# Antibody side chains at a polar site on dihydroorotate dehydrogenase

A polar protein surface is already well served by water, so a binder must replace the hydrogen bonds it displaces. This site on a gammaproteobacterial dihydroorotate dehydrogenase posed that problem, with helices rich in glutamines and charged residues beside a loop with exposed backbone. The binder was an antibody Fv. All structures here were modeled, and every effect on binding is a computed estimate that no experiment has checked.

Target: MELSVTTTMQIILCNCPDEQIAEQIARQLLSMQQAACINILPGVRSIYRWQGQIETSVEVAMLIKAPVAQFDAISQTICRLHPYTVPEIIAVPVTQGFLPYLHWVNEECLPNE

Starting Fv: VH: QVQLQESGPGLVKPSETLSLTCTVSGFDIKYSRVHWVRQAPGKGLEWLGVILVARFKEYNTPFTSRLTISVDTSKNQFSLKLSSVTAADTAVYYCARAEDNPLAHWGQGTLVTVSS VL: EIVLTQSPDFQSVTPKEKVTITCRASQSVWNSLHWYQQKPDQSPKLLIKHASELVSGIPSRFSGSGSGTDFTLTINSLEAEDAATYYCQQHPNNPDTFGQGTKLEIK

Predicted complex (target, then binder):
């Protein structure tokens, strides 16, 4: 048996318009075993340029902890459920982690019964 | 003003491939969620599949071996191909655009008859 | 697959009556349940989104309620133009599914 400690984890960042959408997406990702843990952070002020204007909105951020291999599957689930036409879905690689936690993330996202 | 218009042959022979086109306007096709739904005469609505943001494709399970959904962004068109058709595939076929997840905009539908 | 069961399948109604149509999901769909109206030879038309949100341009006599597995579409003071078939739909789980439909006819 070979468990690679180089199985890389990522944190996927995705903003939602409210907590209810974030929770719906988070629960779907967990039930499909695409992610192991999602942190939901309310009270995010987003400031951005849109059609030549600077706009502000209040959003909810998700920090999605998952193996790197799950990026496309996670993106597809978010695109199915997210109300925005182009949802924010960007990833940050995890360069170091506490090994038992990294192993747990990988195990939770393994296809099985 | 969002518009979707289905087009294709009205008659298809059994065992052949049904091909439909959905021509769209009023929204950016690259950043859309477009579904295909059909309705056999006198029956309810049956979901066939979706293409999400011109990239991710999902198919209803009974159709995964016969159905292909595609998009041509240069032509503002979505396409559906259903191979090996039988009389059970006779239906009105709709394309529909989701907005905030429900199907907010529907084409007029096109009847396809599979005649032996 | 999530099965949506509507009740009743058919109802003959009198104008100005209150009409209630139910949709039961075989598993929780949260509030991701939508209602459509389809008149003969027409495309479906979205009435209610997310269980209870009335779509812009739809008459206020239509309302929706429920969450989880049990949902209701209500038409207060039915009008003759409301004679149609009504469908519920869920989308959180692949495949998207529709209820079998409820046909309303005017007496």
């Amino acid at each position: 048996m070979e468990l690679s400690v180089t199985t890389t984890m990522q944190i996927i960042l995705c903003n939602c318009p409210d907590e209810q959408i974030a929770e719906q997406i988070a629960r779907q990702l967990l039930s499909m075993q695409q992610a192991a843990c999602i942190n939901i952070l309310p009270g995010v002020r987003s400031i951005y340029r849109w059609q030549g204007q600077i706009e502000t909105s209040v959003e909810v951020a998700m920090l999605i902890k998952a193996p790197v291999a799950q990026f496309d599957a996670i993106s597809q689930t978010i695109c199915r459920l997210h109300p925005y036409t182009v949802p924010e879905i960007i990833a940050v690689p995890v360069t170091q982690g506490f090994l038992p936690y990294l192993h747990w993330v990988n195990e939770e996202c393994l296809p099985n019964e | 003003q969002v518009q979707l218009q289905e087009s294709g042959p009205g008659l298809v022979k059994p065992s052949e491939t049904l091909s439909l086109t959905c021509t769209v306007s009023g929204f950016d096709i690259k950043y859309s969620r477009v579904h295909w739904v059909r309705q056999a005469p006198g029956k309810g609505l049956e979901w066939l599949g979706v293409i999400l943001v011109a990239r991710f494709k999902e198919y209803n399970t009974p159709f995964t071996s016969r159905l292909t959904i595609s998009v041509d962004t240069s032509k503002n068109q979505f396409s559906l191909k259903l191979s090996s058709v039988t009389a059970a595939d006779t239906a009105v076929y709709y394309c529909a655009r989701a907005e905030d997840n429900p199907l907010a905009h529907w084409g007029q539908g096109t009847l396809v008859t599979v005649s032996s | 697959e999530i099965v949506l069961t509507q009740s009743p399948d058919f109802q003959s109604v009198t104008p100005k009556e209150k009409v209630t149509i139910t949709c039961r999901a075989s598993q929780s769909v949260w509030n991701s349940l939508h209602w459509y109206q389809q008149k003969p030879d027409q495309s479906p038309k979205l009435l209610i989104k997310h269980a209870s949100e009335l779509v812009s341009g739809i008459p206020s006599r239509f309302s929706g309620s429920g969450s989880g597995t049990d949902f209701t579409l209500t038409i207060n003071s039915l009008e003759a133009e409301d004679a149609a078939t009504y469908y519920c739909q869920q989308h959180p789980n692949n495949p998207d599914t529709f209820g079998q439909g409820t046909k309303l006819e005017i007496k």

Residues are numbered sequentially along each chain, not by an antibody convention. In the starting model, the heavy chain faced target residues from Asp72 to Val86, while the light chain reached target Gln24, Arg27 and Arg80. Each mutant was compared with the baseline, meaning the best design up to that point.

## CDR-H2 and the light-chain loops at the helices

The first mutant combined heavy-chain E58Q with light-chain W30N. Glu58 had formed a salt bridge with target Arg80 and a hydrogen bond to target Gln76, while Trp30 had lain against target Gln24 and Arg27. Predicted affinity decreased sharply. The complex could not be modeled reliably, so the loss of a charge, an aromatic surface or both may have been responsible.

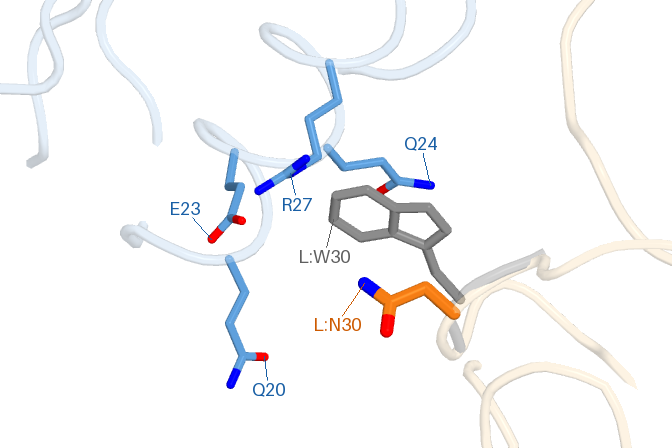
Light-chain W30N is overlaid on the baseline pose near target Gln20, Glu23, Gln24 and Arg27, with the old side chain gray, the new one orange and target residues blue. Each close-up shows one of several predicted models, with close polar atoms joined by dashes; a bond that most other predictions lack is treated as absent in the text.

Heavy-chain L52Y/R55N replaced a leucine that touched target Cys79 and Arg80 and an arginine paired with target Asp72. The combination was predicted to be very harmful, and no dependable binding arrangement emerged. Tyrosine may have crowded the helix, and asparagine could not supply a salt bridge, but their effects were not separated.

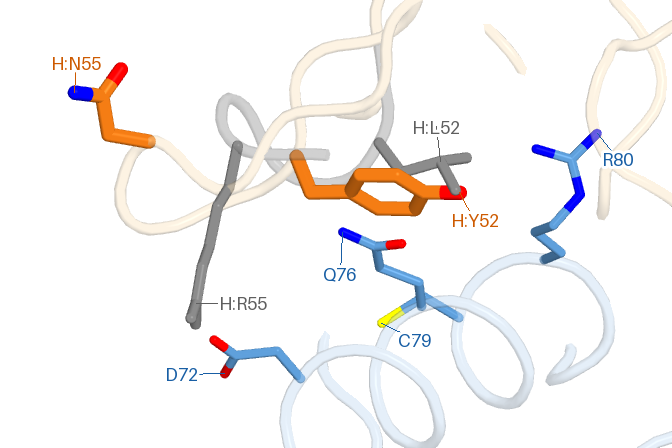
Heavy-chain L52Y/R55N is shown with target Asp72, Gln76, Cys79 and Arg80.

Light-chain P92H changed a CDR-L3 proline that only grazed target Gln24, Gln28, Arg80 and Leu81. Predicted affinity increased, and this mutant became the baseline. His92 rested against Gln24 and hydrogen-bonded to both glutamines, while several heavy-chain contacts shifted. Unlike proline, histidine can donate and accept side-chain hydrogen bonds, which probably suited the two amides.

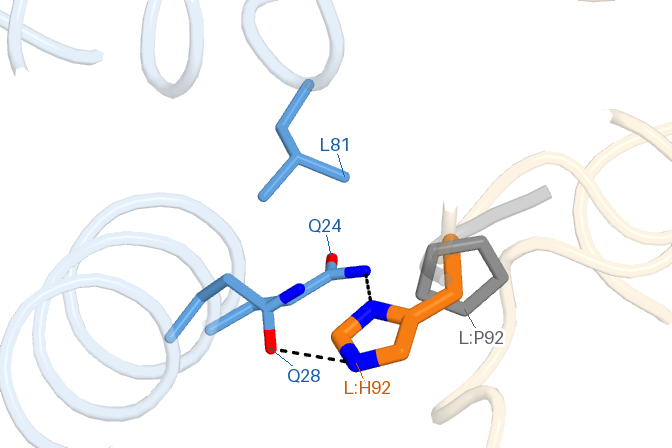
Light-chain P92H is shown with target Gln24, Gln28 and Leu81.

## CDR-H3 and the surroundings of target Arg80

In CDR-H3, heavy-chain N101D altered an asparagine that hydrogen-bonded to the backbone of target Leu81. This single mutation brought a large decrease in predicted affinity and left the placement of the antibody uncertain. Aspartate has nearly the same shape but lacks the amide donor, so it may have set a negative charge against a backbone carbonyl.

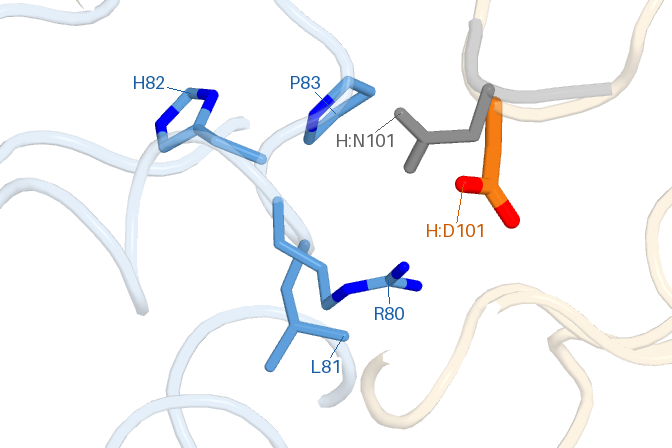
Heavy-chain N101D is overlaid on the baseline pose beside target Arg80, Leu81, His82 and Pro83.

Heavy-chain E58L removed the CDR-H2 glutamate that lay against target Arg80 and paired with its charge. The mutation was predicted to be harmful. Leu58 still touched target Gln76 and Arg80, suggesting that nonpolar contact did not make up for the salt bridge.

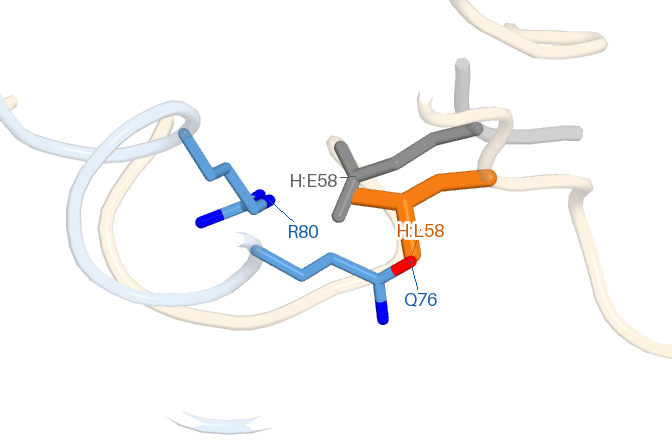
Heavy-chain E58L is shown with target Gln76 and Arg80.

Heavy-chain D100E lengthened a CDR-H3 side chain that made only glancing contact with target Pro83. It was predicted to be helpful and was carried into the baseline. Glu100 likewise did little more than brush Pro83. Elsewhere, the salt bridge between heavy-chain Arg55 and target Asp72 reappeared, but the local contacts did not explain the gain.

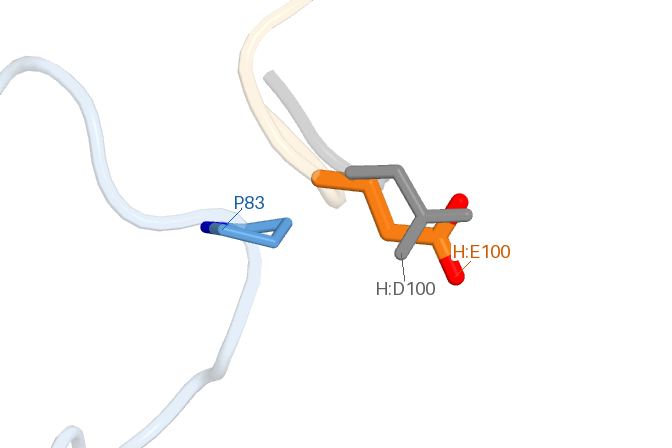
Heavy-chain D100E is shown with target Pro83.

## CDR-H2 and CDR-L3 along the helical faces

Heavy-chain F56L was paired with light-chain H92Y. Phe56 had covered target Ser75, Gln76 and Cys79, and His92 had leaned on target Gln24 and hydrogen-bonded to it. Predicted affinity decreased greatly. Leu56 no longer reached Ser75. Tyr92 contacted target Gln24, Gln28 and Leu81 and made hydrogen bonds involving backbone atoms, but light-chain Ser32 lost its bond to Gln24 and heavy-chain Arg55 lost its salt bridge. Either mutation could have unsettled its neighbors.

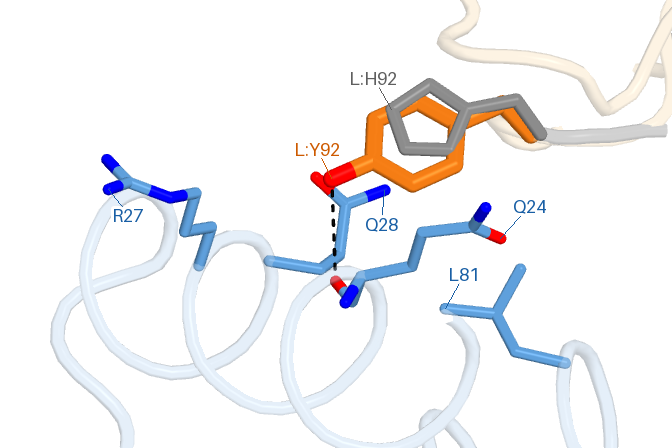
Light-chain H92Y is shown with target Gln24, Arg27, Gln28 and Leu81.

Heavy-chain E58R reversed the charge of the glutamate that engaged target Gln76 and Arg80. The reversal was predicted to be severely harmful. Arg58 kept a hydrogen bond to Gln76, but the salt bridge to Arg80 vanished, as did the one from heavy-chain Arg55 to target Asp72. Together with the leucine result, this suggested that the position needed a negative charge, with a positive one adding repulsion.

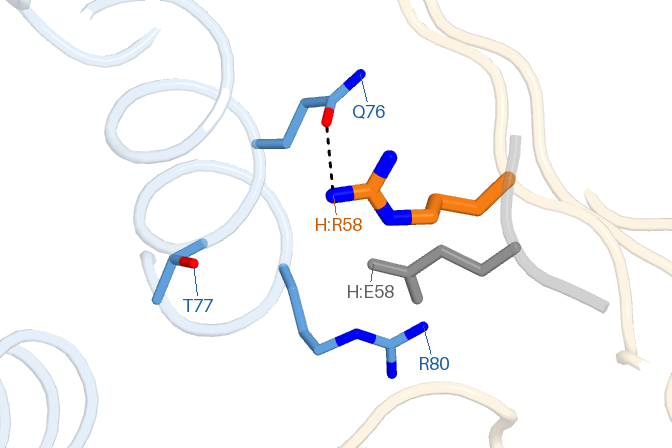
Heavy-chain E58R is shown with target Gln76, Thr77 and Arg80.

Heavy-chain R55S/F56W changed both the partner of target Asp72 and the ring over target Ser75, Gln76 and Cys79. A decrease in predicted affinity followed. Ser55 made no lasting contact, while Trp56 hydrogen-bonded to Gln76 and lay against Cys79 and target Arg80. The larger ring may have failed to offset the missing salt bridge, or may itself have fitted less well.

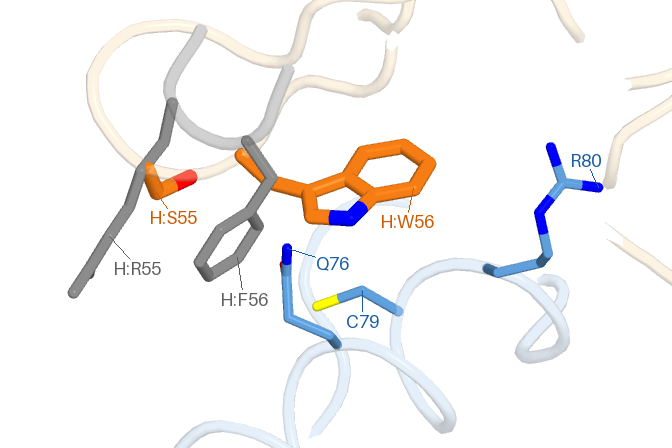
Heavy-chain R55S/F56W is shown with target Gln76, Cys79 and Arg80, with the baseline overlaid on the mutant pose.

## The target loop and its neighboring helices

In CDR-H1, heavy-chain Y31L/R33W replaced a tyrosine resting on target Val86 and an arginine that hydrogen-bonded to the backbone of target Cys79, Tyr84 and Thr85. This mutant was predicted to be harmful. Leu31 scarcely reached the loop, and Trp33 touched Cys79 without making any of those bonds. Arginine can donate to several carbonyls at once, a role tryptophan probably could not fill, although the leucine may also have contributed.

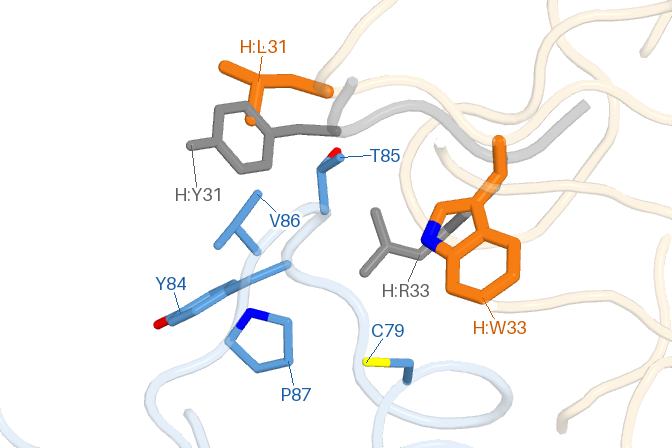
Heavy-chain Y31L/R33W is shown with target Cys79, Tyr84, Thr85, Val86 and Pro87.

Heavy-chain F56Q came with light-chain H91Y. Phe56 had spanned target Ser75, Gln76 and Cys79, whereas His91 had only skimmed target Arg80 and Leu81. Predicted affinity decreased. Tyr91 settled against Leu81 and bonded to Arg80 through its own backbone, but Gln56 missed Ser75, and heavy-chain Arg55 and Asn101 lost their bonds to target Asp72 and Leu81. Those losses plausibly outweighed the gains.

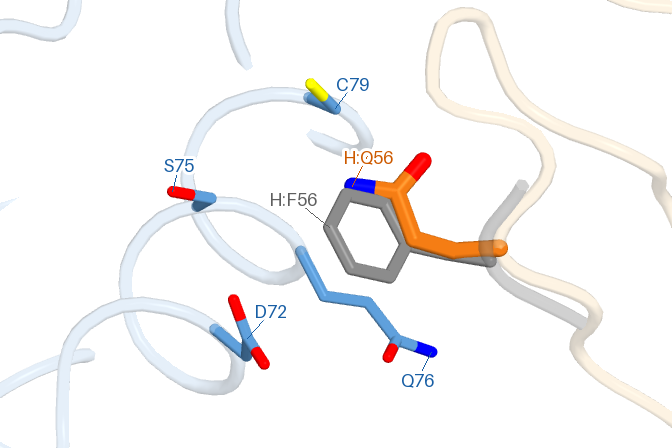
Heavy-chain F56Q is shown with target Asp72, Ser75, Gln76 and Cys79.

Heavy-chain F56T/E100W exchanged the same helix-covering phenylalanine and the glutamate at the edge of target Pro83. The pair was predicted to be harmful. Trp100 reached target Ile21, His82 and Pro83 and hydrogen-bonded to the backbone of target Leu81, but Thr56 touched only target Gln76, and the heavy-chain Arg55 salt bridge was again absent. Reduced coverage of the helix was one possible cause, though neither mutation was tried alone.

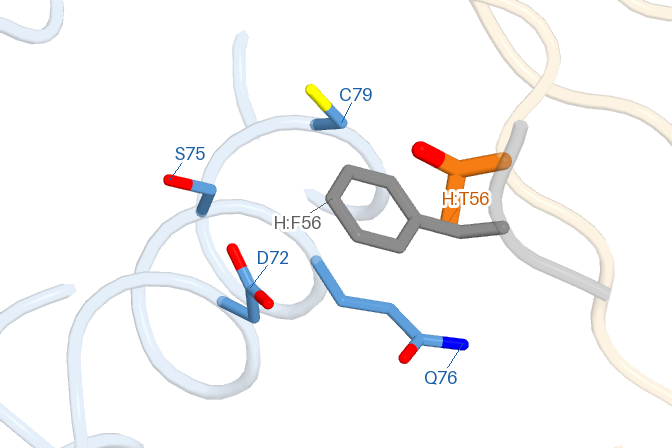
Heavy-chain F56T is shown with target Asp72, Ser75, Gln76 and Cys79.

Heavy-chain Y31T was combined with light-chain N93Y. Tyr31 had contacted target Val86, while Asn93 had hydrogen-bonded to target Gln28 and, through its backbone, to target Arg80. Predicted affinity increased, and both mutations entered the baseline. Thr31 kept the Val86 contact, and Tyr93 kept only the backbone bond. Light-chain His92 now lay against Gln28 and heavy-chain Arg33 against target Thr85, so the benefit may have come through neighbors. It could not be assigned to either mutation.

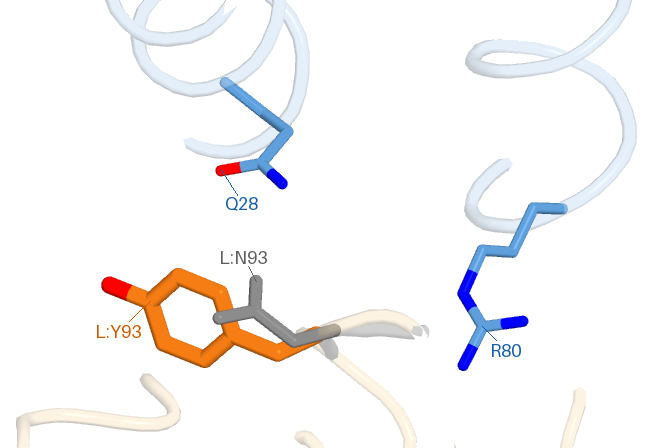
Light-chain N93Y is shown with target Gln28 and Arg80.

## CDR-L1 over target Gln20 to Arg27

Light-chain W30F/Y93S altered the tryptophan that now stretched across target Gln20, Glu23, Gln24 and Arg27, along with the tyrosine whose backbone bonded to target Arg80. The pair was predicted to be harmless but offered no clear gain, so the baseline stood. Phe30 still covered Gln24 and Arg27, and Ser93 preserved the backbone bond. A smaller aromatic ring therefore seemed sufficient at position 30.

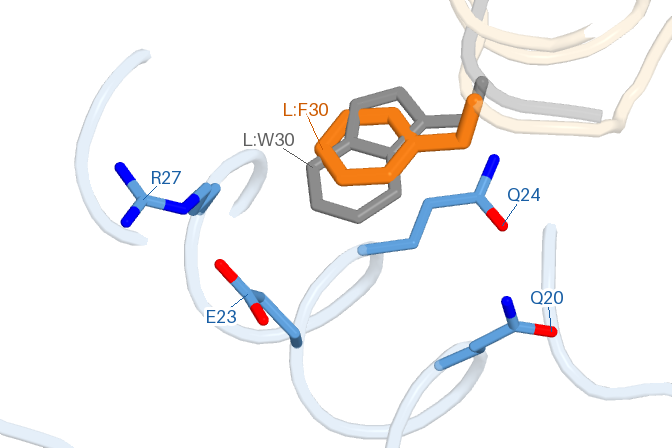
Light-chain W30F is shown with target Gln20, Glu23, Gln24 and Arg27.

Heavy-chain R55N and light-chain W30P replaced the arginine paired with target Asp72 and the tryptophan covering target Gln20 to Arg27. The decrease in predicted affinity was large. Asn55 found no stable partner, and Pro30 hardly met target Gln24. Giving up contacts on both helices probably accounted for the result, in unknown proportions.

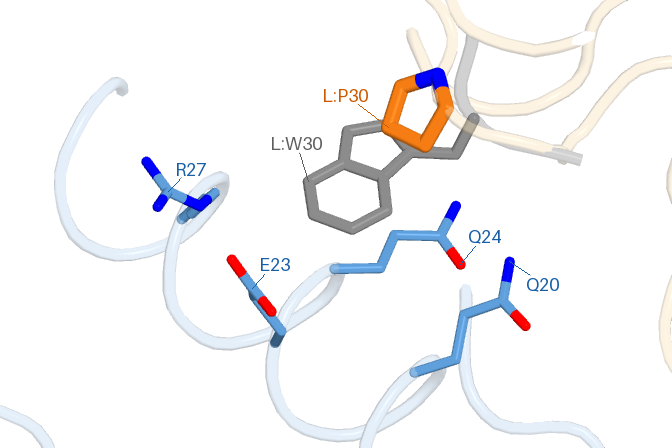
Light-chain W30P is shown with target Gln20, Glu23, Gln24 and Arg27.

Heavy-chain R33D accompanied light-chain W30L. Arg33 had bonded to the backbone of target Cys79, Tyr84 and Thr85, and Trp30 had covered the same helical patch as before. This mutant was predicted to be very harmful and yielded no trustworthy model of the complex. Aspartate could not donate hydrogen bonds to carbonyls, and leucine lacked a flat ring, so either may have been costly.

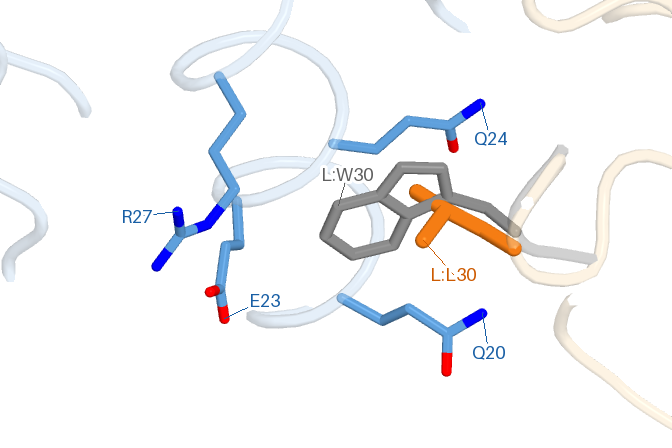
Light-chain W30L is overlaid on the baseline pose near target Gln20, Glu23, Gln24 and Arg27.

## The whole interface

The best design carried heavy-chain Y31T/D100E and light-chain P92H/N93Y. Its predicted affinity was far higher than that of the starting Fv, and its interface was modeled with confidence.

Final Fv: VH: QVQLQESGPGLVKPSETLSLTCTVSGFDIKTSRVHWVRQAPGKGLEWLGVILVARFKEYNTPFTSRLTISVDTSKNQFSLKLSSVTAADTAVYYCARAEENPLAHWGQGTLVTVSS VL: EIVLTQSPDFQSVTPKEKVTITCRASQSVWNSLHWYQQKPDQSPKLLIKHASELVSGIPSRFSGSGSGTDFTLTINSLEAEDAATYYCQQHHYNPDTFGQGTKLEIK

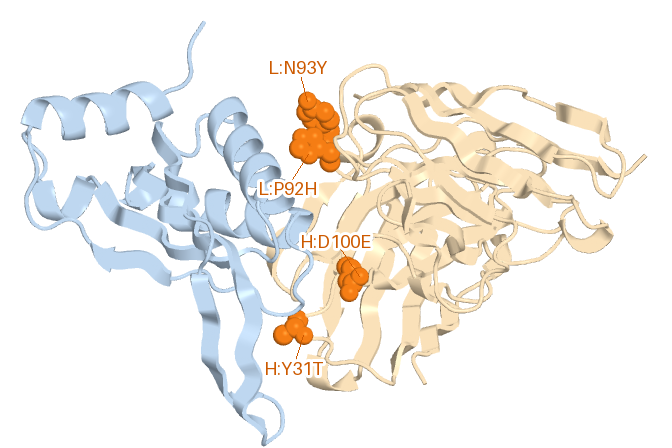
The final complex is shown with the target pale blue, the binder pale orange and the side chains that differ from the start as orange spheres.

The predictions favored matched charges and well-placed hydrogen-bond donors. Single mutations gave the clearest support to an acid at heavy-chain position 58 facing target Arg80, an amide at heavy-chain 101 facing the target backbone, and histidine at light-chain 92 beside target Gln24 and Gln28. Glutamate was preferred to aspartate at heavy-chain 100 for unclear reasons. Light-chain Asp96 also paired with target Arg80 but was never varied.

With less certainty, the paired mutations favored heavy-chain Arg33 for the loop backbone, heavy-chain Arg55 for target Asp72, heavy-chain Leu52 and Phe56 against the helix, and tryptophan or phenylalanine at light-chain 30. Threonine sufficed at heavy-chain 31, and light-chain 93, which bonded through its backbone, accepted varied side chains.

The predictions argued against removing or reversing the charge opposite target Arg80, putting acids where the binder donated hydrogen bonds to the target backbone, and stripping aromatic rings from the helices. Bulkier residues that added contacts did not raise predicted affinity in mutants that also gave up these interactions.